User: Here is the target, a DUF6471 domain-containing protein from Alphaproteobacteria: MSDVDAMYQTRAKNILKAELKRRGLTYRELAERLTNLGSPESERNLTNKISRGSFTTAFFIMCMDAIGAKDVQLA
And the starting antibody Fv: VH: QVQLQQSAAELARPGASVKMSCKASGYTPYVQKDHWVKQRPGQGLEWIGYIITRYDYTEYNQNFKDKTTLTADKSSSTAYMQLNSLTSEDSAVYYCARLGPGKDGDYWGQGTLVTVSA VL: DIVLTQSPASLAVSLGQRATISCRASESVIKKDYQVMNWFQQTPGQPPKLLIYGASNLASGVPARFSGSGSGTDFSLNIHPMEEDDTAMYFCQQGKKSPVTFGGGTKLEIK

A model of the two together, with the target as the first chain:
């Protein structure tokens, strides 16, 4: 994995974590909402997936729907 | 606190159609599924389908695909279910539900009784 | 369709004793290492109420005397100690595969 790939994985992780923090949501609460949307997720597996930062765009969008984010600021 | 208010009981003749509503009190900022469930008297529960209002996305139990139509009005936070070509087998209580495991719990409407009689 | 078979169909339990209700699925309800198996309680004239989700997780506001166990195809709901308010119908429900299906129900009452 290249240094730039690792940097962007870290940016993806941090953007998702920031949206959760802005809303006061825990990984447990996110996992419950993803399960309700039809993508069952344990808190443990969710934590690992977010930590890696290599999650798909579809997963990221589902997370935004689950937390009620309509837009995300990249810069 | 979300509450689901369903429309009043329906009395209909065979072959008619009825359309019932499920209105959520308050708006939640996140995306949820509005499920519909049938229960005949003294019987178990049958899942009909759900709608995701944000995207007009529906998923139906194939057994109900030709019987039911799920729609929604996002501006009023109201989901609708229409039953077509009514028979006596459609006489039941119909529930709408938002299934939210964990801390938030689940939310069910009070049910709409449909009675089909000749 | 995934068929859920509950047993027994009816159960009477003395106050303070243990009630055990089983649910057997016709195929595994595991999706991404999650058991998509839930338990609902329904008292007469009321809508169902979620008790257990993900086979073993207690839903909000549900007393600790309720517990769920099992994996794959074999699941149980336990109530200990049995209390008078627990007289109700109980349903298991899977959401792994469309259509969502429910068990046939178990009527639980005080002996």
């Amino acid at each position: 994995m290249s240094d730039v790939d690792a940097m962007y994985q870290t940016r993806a992780k941090n953007i998702l974590k920031a949206e959760l923090k802005r809303r006061g949501l825990t990984y447990r609460e996110l996992a419950e909402r993803l399960t309700n949307l039809g993508s069952p997720e344990s808190e443990r597996n969710l934590t690992n997936k977010i930590s890696r930062g290599s999650f798909t765009t579809a997963f990221f969008i589902m997370c935004m729907d689950a937390i009620g984010a309509k837009d995300v600021q990249l810069a | 606190q979300v509450q689901l208010q369903q429309s009043a009981a329906e009395l209909a003749r065979p072959g008619a159609s009825v359309k019932m509503s499920c209105k959520a009190s308050g708006y939640t900022p996140y995306v949820q599924k509005d499920h519909w469930v049938k229960q005949r008297p003294g019987q178990g529960l049958e899942w009909i389908g759900y709608i995701i209002t944000r995207y007009d996305y529906t998923e139906y139990n194939q057994n109900f695909k030709d019987k039911t139509t799920l729609t929604a009005d996002k501006s009023s936070s109201t989901a609708y279910m229409q039953l077509n070509s009514l028979t006596s087998e459609d006489s039941a209580v119909y529930y709408c539900a938002r299934l939210g495991p964990g801390k938030d719990g689940d939310y069910w409407g009070q049910g709409t009784l449909v009675t089909v009689s000749a | 369709d995934i068929v859920l078979t509950q047993s027994p169909a009816s159960l009477a339990v003395s106050l303070g004793q243990r009630a055990t209700i089983s649910c057997r699925a016709s195929e595994s309800v595991i999706k991404k290492d999650y058991q998509v198996m839930n338990w609902f309680q329904q008292t007469p004239g009321q809508p169902p109420k979620l008790l257990i989700y993900g086979a073993s997780n207690l839903a909000s506001g549900v007393p600790a005397r309720f517990s769920g166990s099992g994996s794959g195809t074999d699941f149980s709901l336990n109530i200990h100690p049995m209390e008078e308010d627990d007289t109700a119908m109980y349903f298991c429900q899977q959401g792994k595969k469309s259509p969502v299906t429910f068990g046939g129900g178990t009527k639980l009452e005080i002996k």

Where does the antibody sit?

Model: It covers the target's helical residues from Arg28 to Leu37, the loop from Gly38 to Ser42, Asn45 and Lys49 beyond it, and a patch from Asp65 to Gly68. Antibody residues carry H: or L: for heavy or light chain, target residues have no prefix, and numbering is sequential along each chain. Every structure and binding effect here is computed rather than measured.

User: What does H:P29D/H:Y55R/L:A59Q do? H:Pro29 grazes Gly68, H:Tyr55 lies against Asp65 and hydrogen-bonds to it, and L:Ala59 has no steady contact.

Model: This mutant is predicted to bind more tightly and becomes the running best. H:Arg55 forms a salt bridge with Asp65, while H:Arg54 loses its own. H:Asp29 only skims Ile67 and Gly68, and L:Gln59 makes no lasting contact. The new charge pairing may help, but no substitution is isolated.

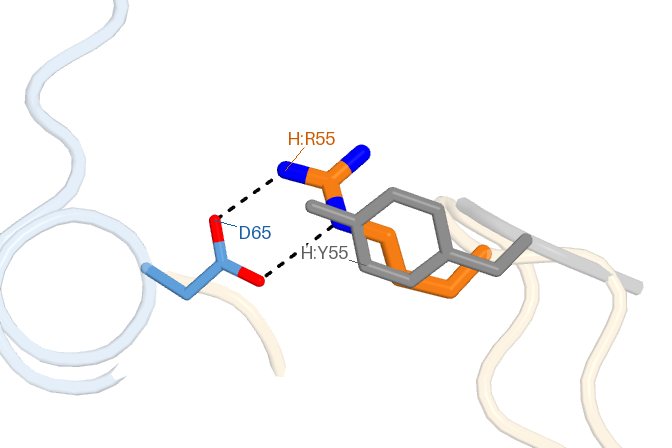
H:Y55R beside Asp65, with the old side chain gray, the new one orange and the target blue. In every panel, a dashed line is a polar contact in that particular model; the text follows the consensus of the predictions, so the two can differ.

User: And H:L99T/H:P101H, in CDR-H3? The H:Leu99 backbone hydrogen-bonds to Asn36, and H:Pro101 brushes Glu32 and Asn36.

Model: Predicted binding is about the same, so the running best stays. H:Thr99 keeps the backbone bond, which needs no particular side chain. H:His101 rests against Glu32 and H:Asp104 against Arg33, with no evident net benefit.

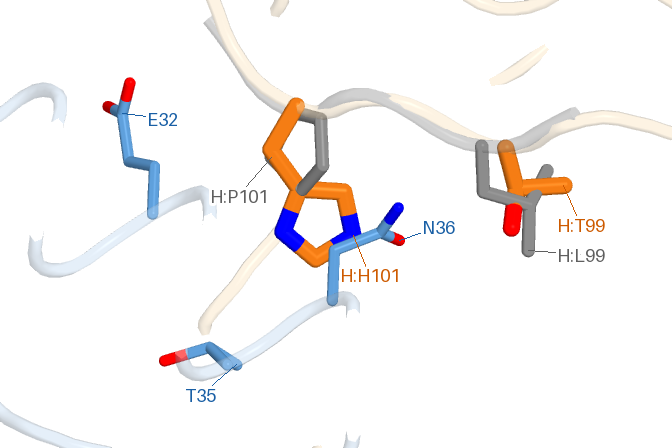
H:P101H and H:L99T with Glu32, Thr35 and Asn36.

User: L:Asn57 just reaches Arg28. What about L:N57T?

Model: The predicted effect is neutral, and the substitution is not kept. L:Thr57 has no steady contact, while L:Asp33 gains a hydrogen bond to Ser42. The faint touch on Arg28 probably contributes little in this design.

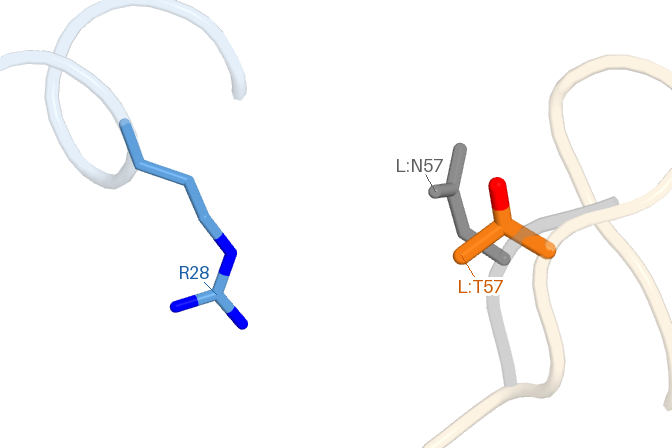
L:N57T with Arg28.

User: How does H:D29L/H:G102T fare? H:Asp29 skims Ile67 and Gly68, and H:Gly102 skims Glu32.

Model: It is predicted to bind more weakly and is dropped. H:Leu29 remains peripheral, and H:Thr102 grazes Asn36. The H:Asp104 salt bridge to Arg33 disappears, L:Val36 leaves Pro40, and H:Arg54 approaches the like-charged Lys70. A branched residue replacing glycine may distort CDR-H3, though either substitution could be responsible.

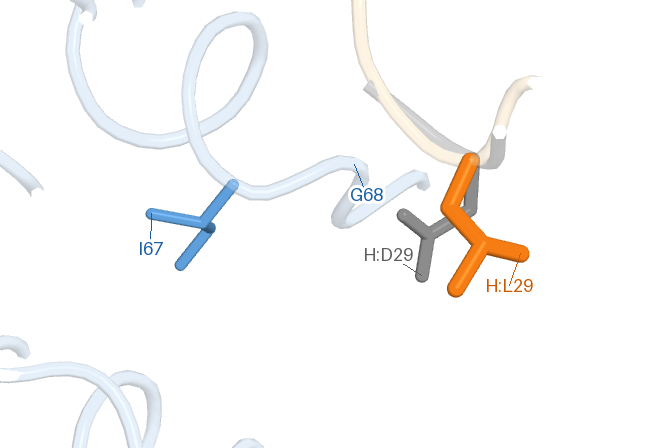
H:D29L with Ile67 and Gly68.

User: H:Lys33 lies against Leu37 and hydrogen-bonds to its backbone. What happens with H:K33N?

Model: Predicted binding hardly changes, and the lysine stays. H:Asn33 still lies against Leu37 and bonds to the backbones of both Asn36 and Leu37, while L:Tyr34 loses contact with Pro40. A hydrogen-bond donor seems sufficient here, charged or not.

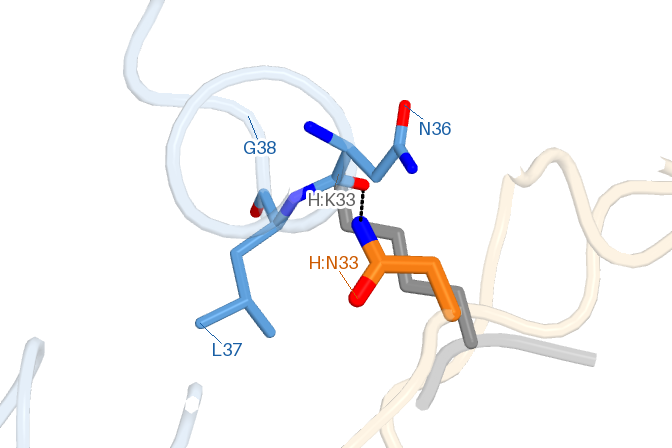
H:K33N with Asn36, Leu37 and Gly38.

User: What about H:Y30R/L:D33V? H:Tyr30 nestles against Arg33, Ala66 and Ile67, and L:Asp33 lightly touches Ser42 and Asn45.

Model: The predicted effect is strongly negative, so it is discarded. The mutant cannot be placed reliably on the target, leaving its contacts unknown. Swapping an aromatic ring for a positive charge beside Arg33 is a plausible cause, but the valine may contribute.

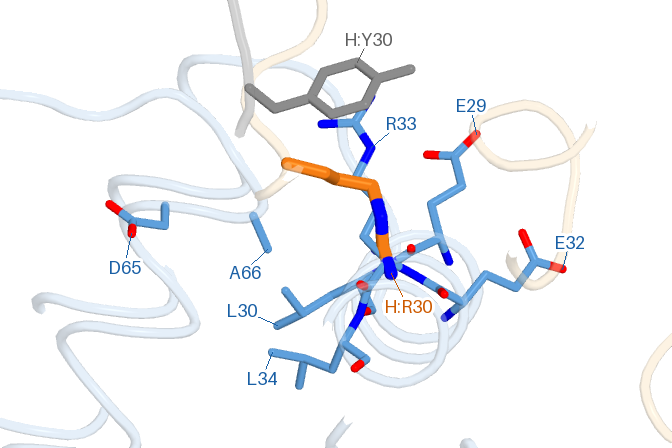
H:Y30R laid onto the earlier design's pose, with target residues including Arg33, Asp65 and Ala66.

User: And H:P101G alone? The proline has only glancing contact with Glu32 and Asn36.

Model: This mutant is predicted to bind more tightly and is the new running best. The H:Gly101 backbone hydrogen-bonds to Asn36. Proline restricts the backbone and lacks an amide hydrogen, so removing it may let the loop settle against the helix.

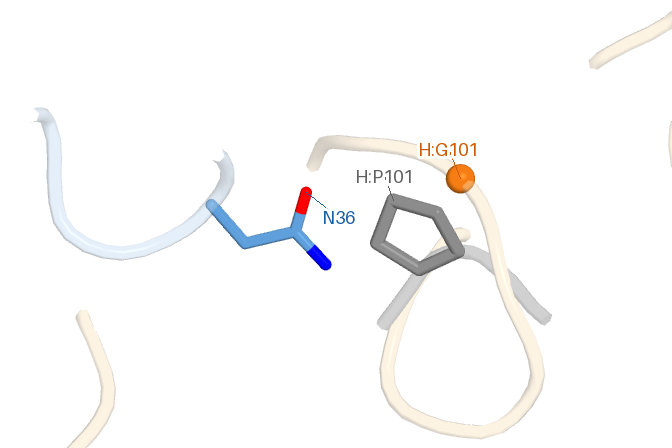
H:P101G with Asn36.

User: What does H:D29V do, where the aspartate skims Ile67 and Gly68?

Model: It leaves predicted binding essentially unchanged, and the aspartate stays. H:Val29 skims the same residues. The position probably lies too near the rim for charge or hydrophobicity to matter much.

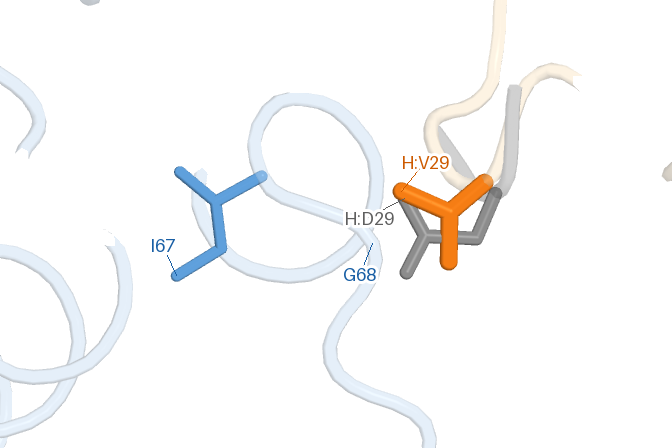
H:D29V with Ile67 and Gly68.

User: How about H:Q32I/H:G102P/L:K32R? H:Gln32 grazes Leu37, H:Gly102 grazes Glu32, and L:Lys32 hydrogen-bonds to Ser39.

Model: The mutant is predicted to bind much more weakly and is set aside. L:Arg32 keeps the Ser39 bond, adds one to the Pro40 backbone and forms a salt bridge with Glu41, though it sits near the positive Lys49. H:Ile32 makes no steady contact. H:Pro102 presses against Glu32, and the backbone bond to Asn36 passes from H:Gly101 to H:Leu99. Proline may constrain the loop unfavorably, but the substitutions cannot be separated.

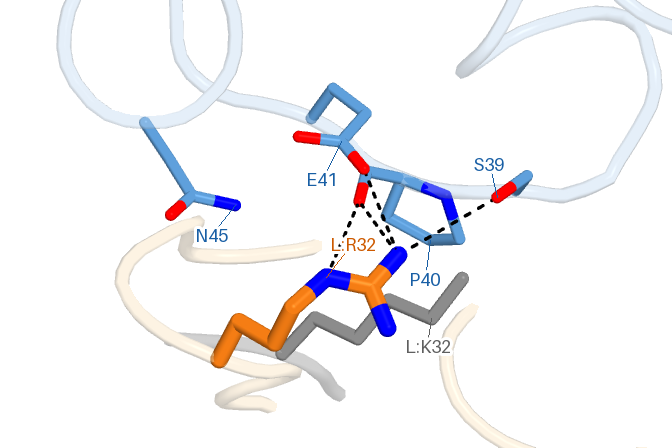
L:K32R with Ser39, Pro40, Glu41 and Asn45.

User: What about H:G101M/L:D33N? The H:Gly101 backbone bonds to Asn36, and L:Asp33 just reaches Asn45.

Model: The predicted effect is positive, and both substitutions enter the running best. H:Met101 gives up the Asn36 bond but lies along Glu32 and Thr35. L:Asn33 sits against Asn45 and hydrogen-bonds to it. L:Tyr34 also gains contact with Glu41, and L:Asn57 bonds to Arg28. A flexible methionine may fit the helix surface, and an amide can both donate and accept hydrogen bonds. Either or both could explain the gain.

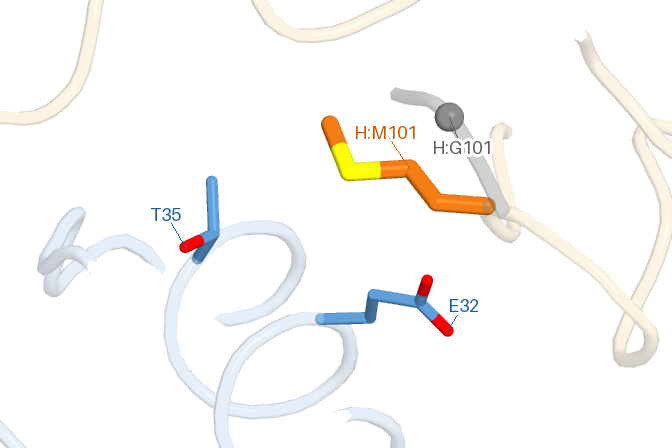
H:G101M with Glu32 and Thr35.

User: H:Gly102 still only brushes Glu32. What does H:G102L do?

Model: It is predicted to bind far more weakly, so the glycine stays. H:Leu102 lies against Glu32, but H:Asp104 loses its salt bridge to Arg33 and L:Asn33 loses its hold on Asn45. This single substitution suggests the loop needs glycine's small size or backbone freedom, consistent with the threonine and proline mutants.

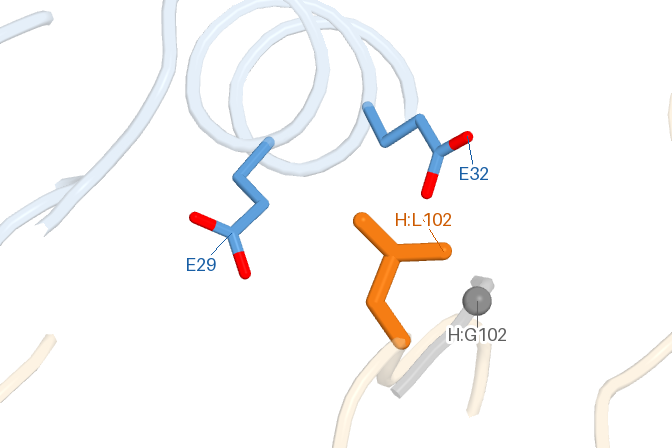
H:G102L with Glu29 and Glu32.

User: And H:Y30K/H:D104G? H:Tyr30 rests against Arg33, Ala66 and Ile67, and H:Asp104 forms a salt bridge with Arg33.

Model: The predicted effect is strongly negative, and neither is kept. H:Lys30 lies against the like-charged Arg33, while H:Gly104 merely grazes Asn36. The antibody shifts, with H:Lys33 no longer resting against Leu37 and H:Met101 moving from Glu32 toward Asn36 and Gly38. Arg33 loses an acidic partner and gains a positive neighbor, which probably hurts.

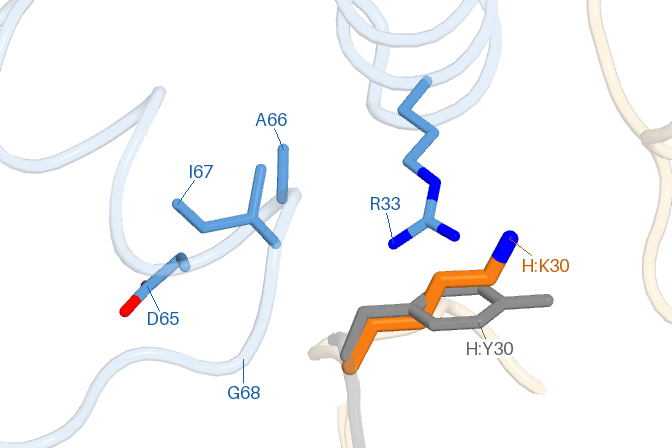
H:Y30K with Arg33, Asp65, Ala66, Ile67 and Gly68.

User: What happens with H:D29E/L:N33F? H:Asp29 skims Ile67 and Gly68, while L:Asn33 sits against Asn45 and hydrogen-bonds to it.

Model: This one is predicted to bind more weakly, so the running best stands. H:Glu29 grazes Gly68, and L:Phe33 scarcely reaches Asn45. L:Lys32 loses its backbone bond to Asn45 and L:Tyr34 leaves Glu41, although new bonds form to the Asn36 and Gly38 backbones. Since H:Asp29 tolerates valine, the likelier cause is phenylalanine, whose ring cannot replace the amide's hydrogen bond.

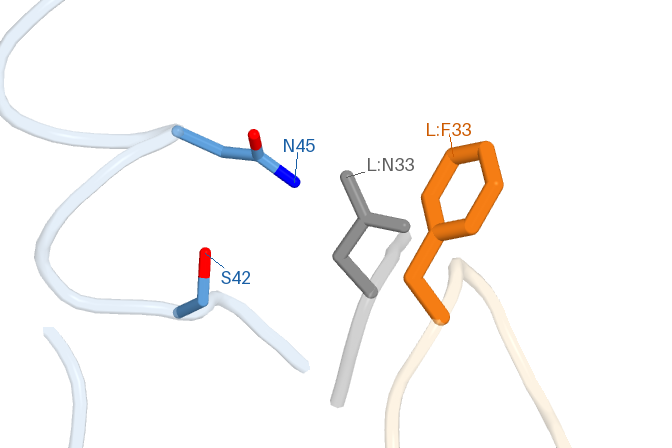
L:N33F with Ser42 and Asn45.

User: How does H:K103Q/L:Y34L fare? H:Lys103 brushes Glu29, and L:Tyr34 spans Thr35, Pro40, Glu41 and Ser42.

Model: It is predicted to bind much more weakly and is dropped. H:Gln103 lies against Glu29 and makes a backbone hydrogen bond with Glu32. L:Leu34 keeps the loop contacts but misses Thr35. H:Met101 moves from Glu32 to Asn36, and L:Lys32 and L:Asn33 lose their bonds to Asn45. Leucine may be too short to span helix and loop, and losing a positive charge near Glu29 could also matter.

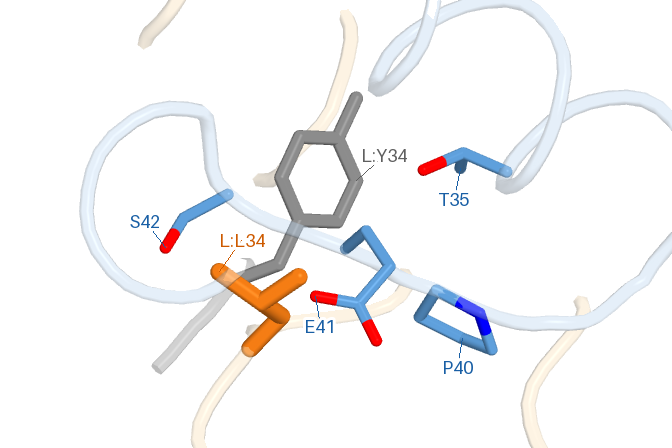
L:Y34L with Thr35, Pro40, Glu41 and Ser42.

User: And H:Y30L/H:D104R? The tyrosine lies against Arg33, Ala66 and Ile67, and the aspartate pairs with Arg33.

Model: The predicted effect is strongly negative, and the running best is unchanged. H:Leu30 only skims the tyrosine's partners and Gly68, while H:Arg104 puts a positive charge against Arg33. H:Val31 loses its backbone bond to Asp65, and H:Met101 leaves Glu32. Looser packing and charge repulsion probably both contribute.

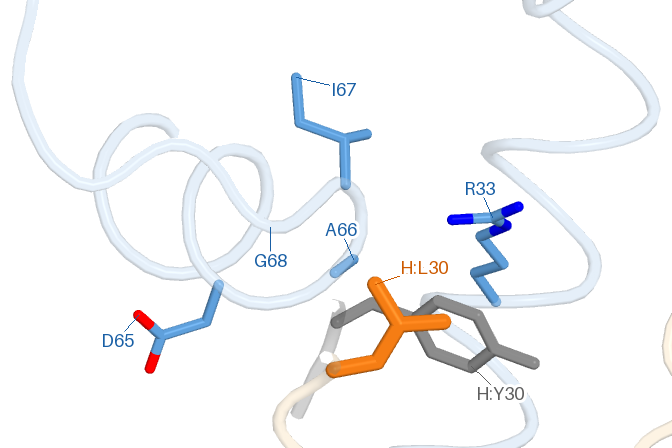
H:Y30L with Arg33, Asp65, Ala66, Ile67 and Gly68.

User: Which design is best overall, and what does this target want?

Model: The best carries H:P29D/H:Y55R/H:G101M/L:D33N/L:A59Q. It is predicted to bind far more tightly than the starting antibody, with a confidently modelled interface.

Its sequence is: VH: QVQLQQSAAELARPGASVKMSCKASGYTDYVQKDHWVKQRPGQGLEWIGYIITRRDYTEYNQNFKDKTTLTADKSSSTAYMQLNSLTSEDSAVYYCARLGMGKDGDYWGQGTLVTVSA VL: DIVLTQSPASLAVSLGQRATISCRASESVIKKNYQVMNWFQQTPGQPPKLLIYGASNLQSGVPARFSGSGSGTDFSLNIHPMEEDDTAMYFCQQGKKSPVTFGGGTKLEIK

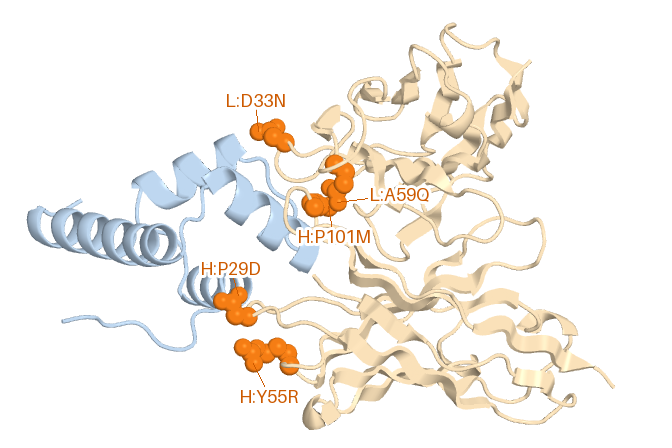
The whole final complex, with the target pale blue, the antibody pale orange and side chains that differ from the start as orange spheres.

The predictions favor an aromatic H:Tyr30 against Arg33, Ala66 and Ile67, an acidic H:Asp104 paired with Arg33, and a basic H:Arg55 facing Asp65, which H:Val31 also holds through its backbone. Leu37 suits a hydrogen-bond donor such as H:Lys33 or asparagine. In CDR-H3, they favor H:Gly102 and a flexible residue such as H:Met101 along Glu32 and Thr35. In the light chain, they favor the broad ring of L:Tyr34 across Thr35 and the Pro40 loop, and the amide of L:Asn33 at Asn45. Many of these preferences rest on combined substitutions, so individual contributions remain uncertain.

They argue against positive charges beside Arg33, replacing H:Gly102, and hydrophobic residues in place of L:Asn33. The rim position held by H:Asp29 appears to offer little.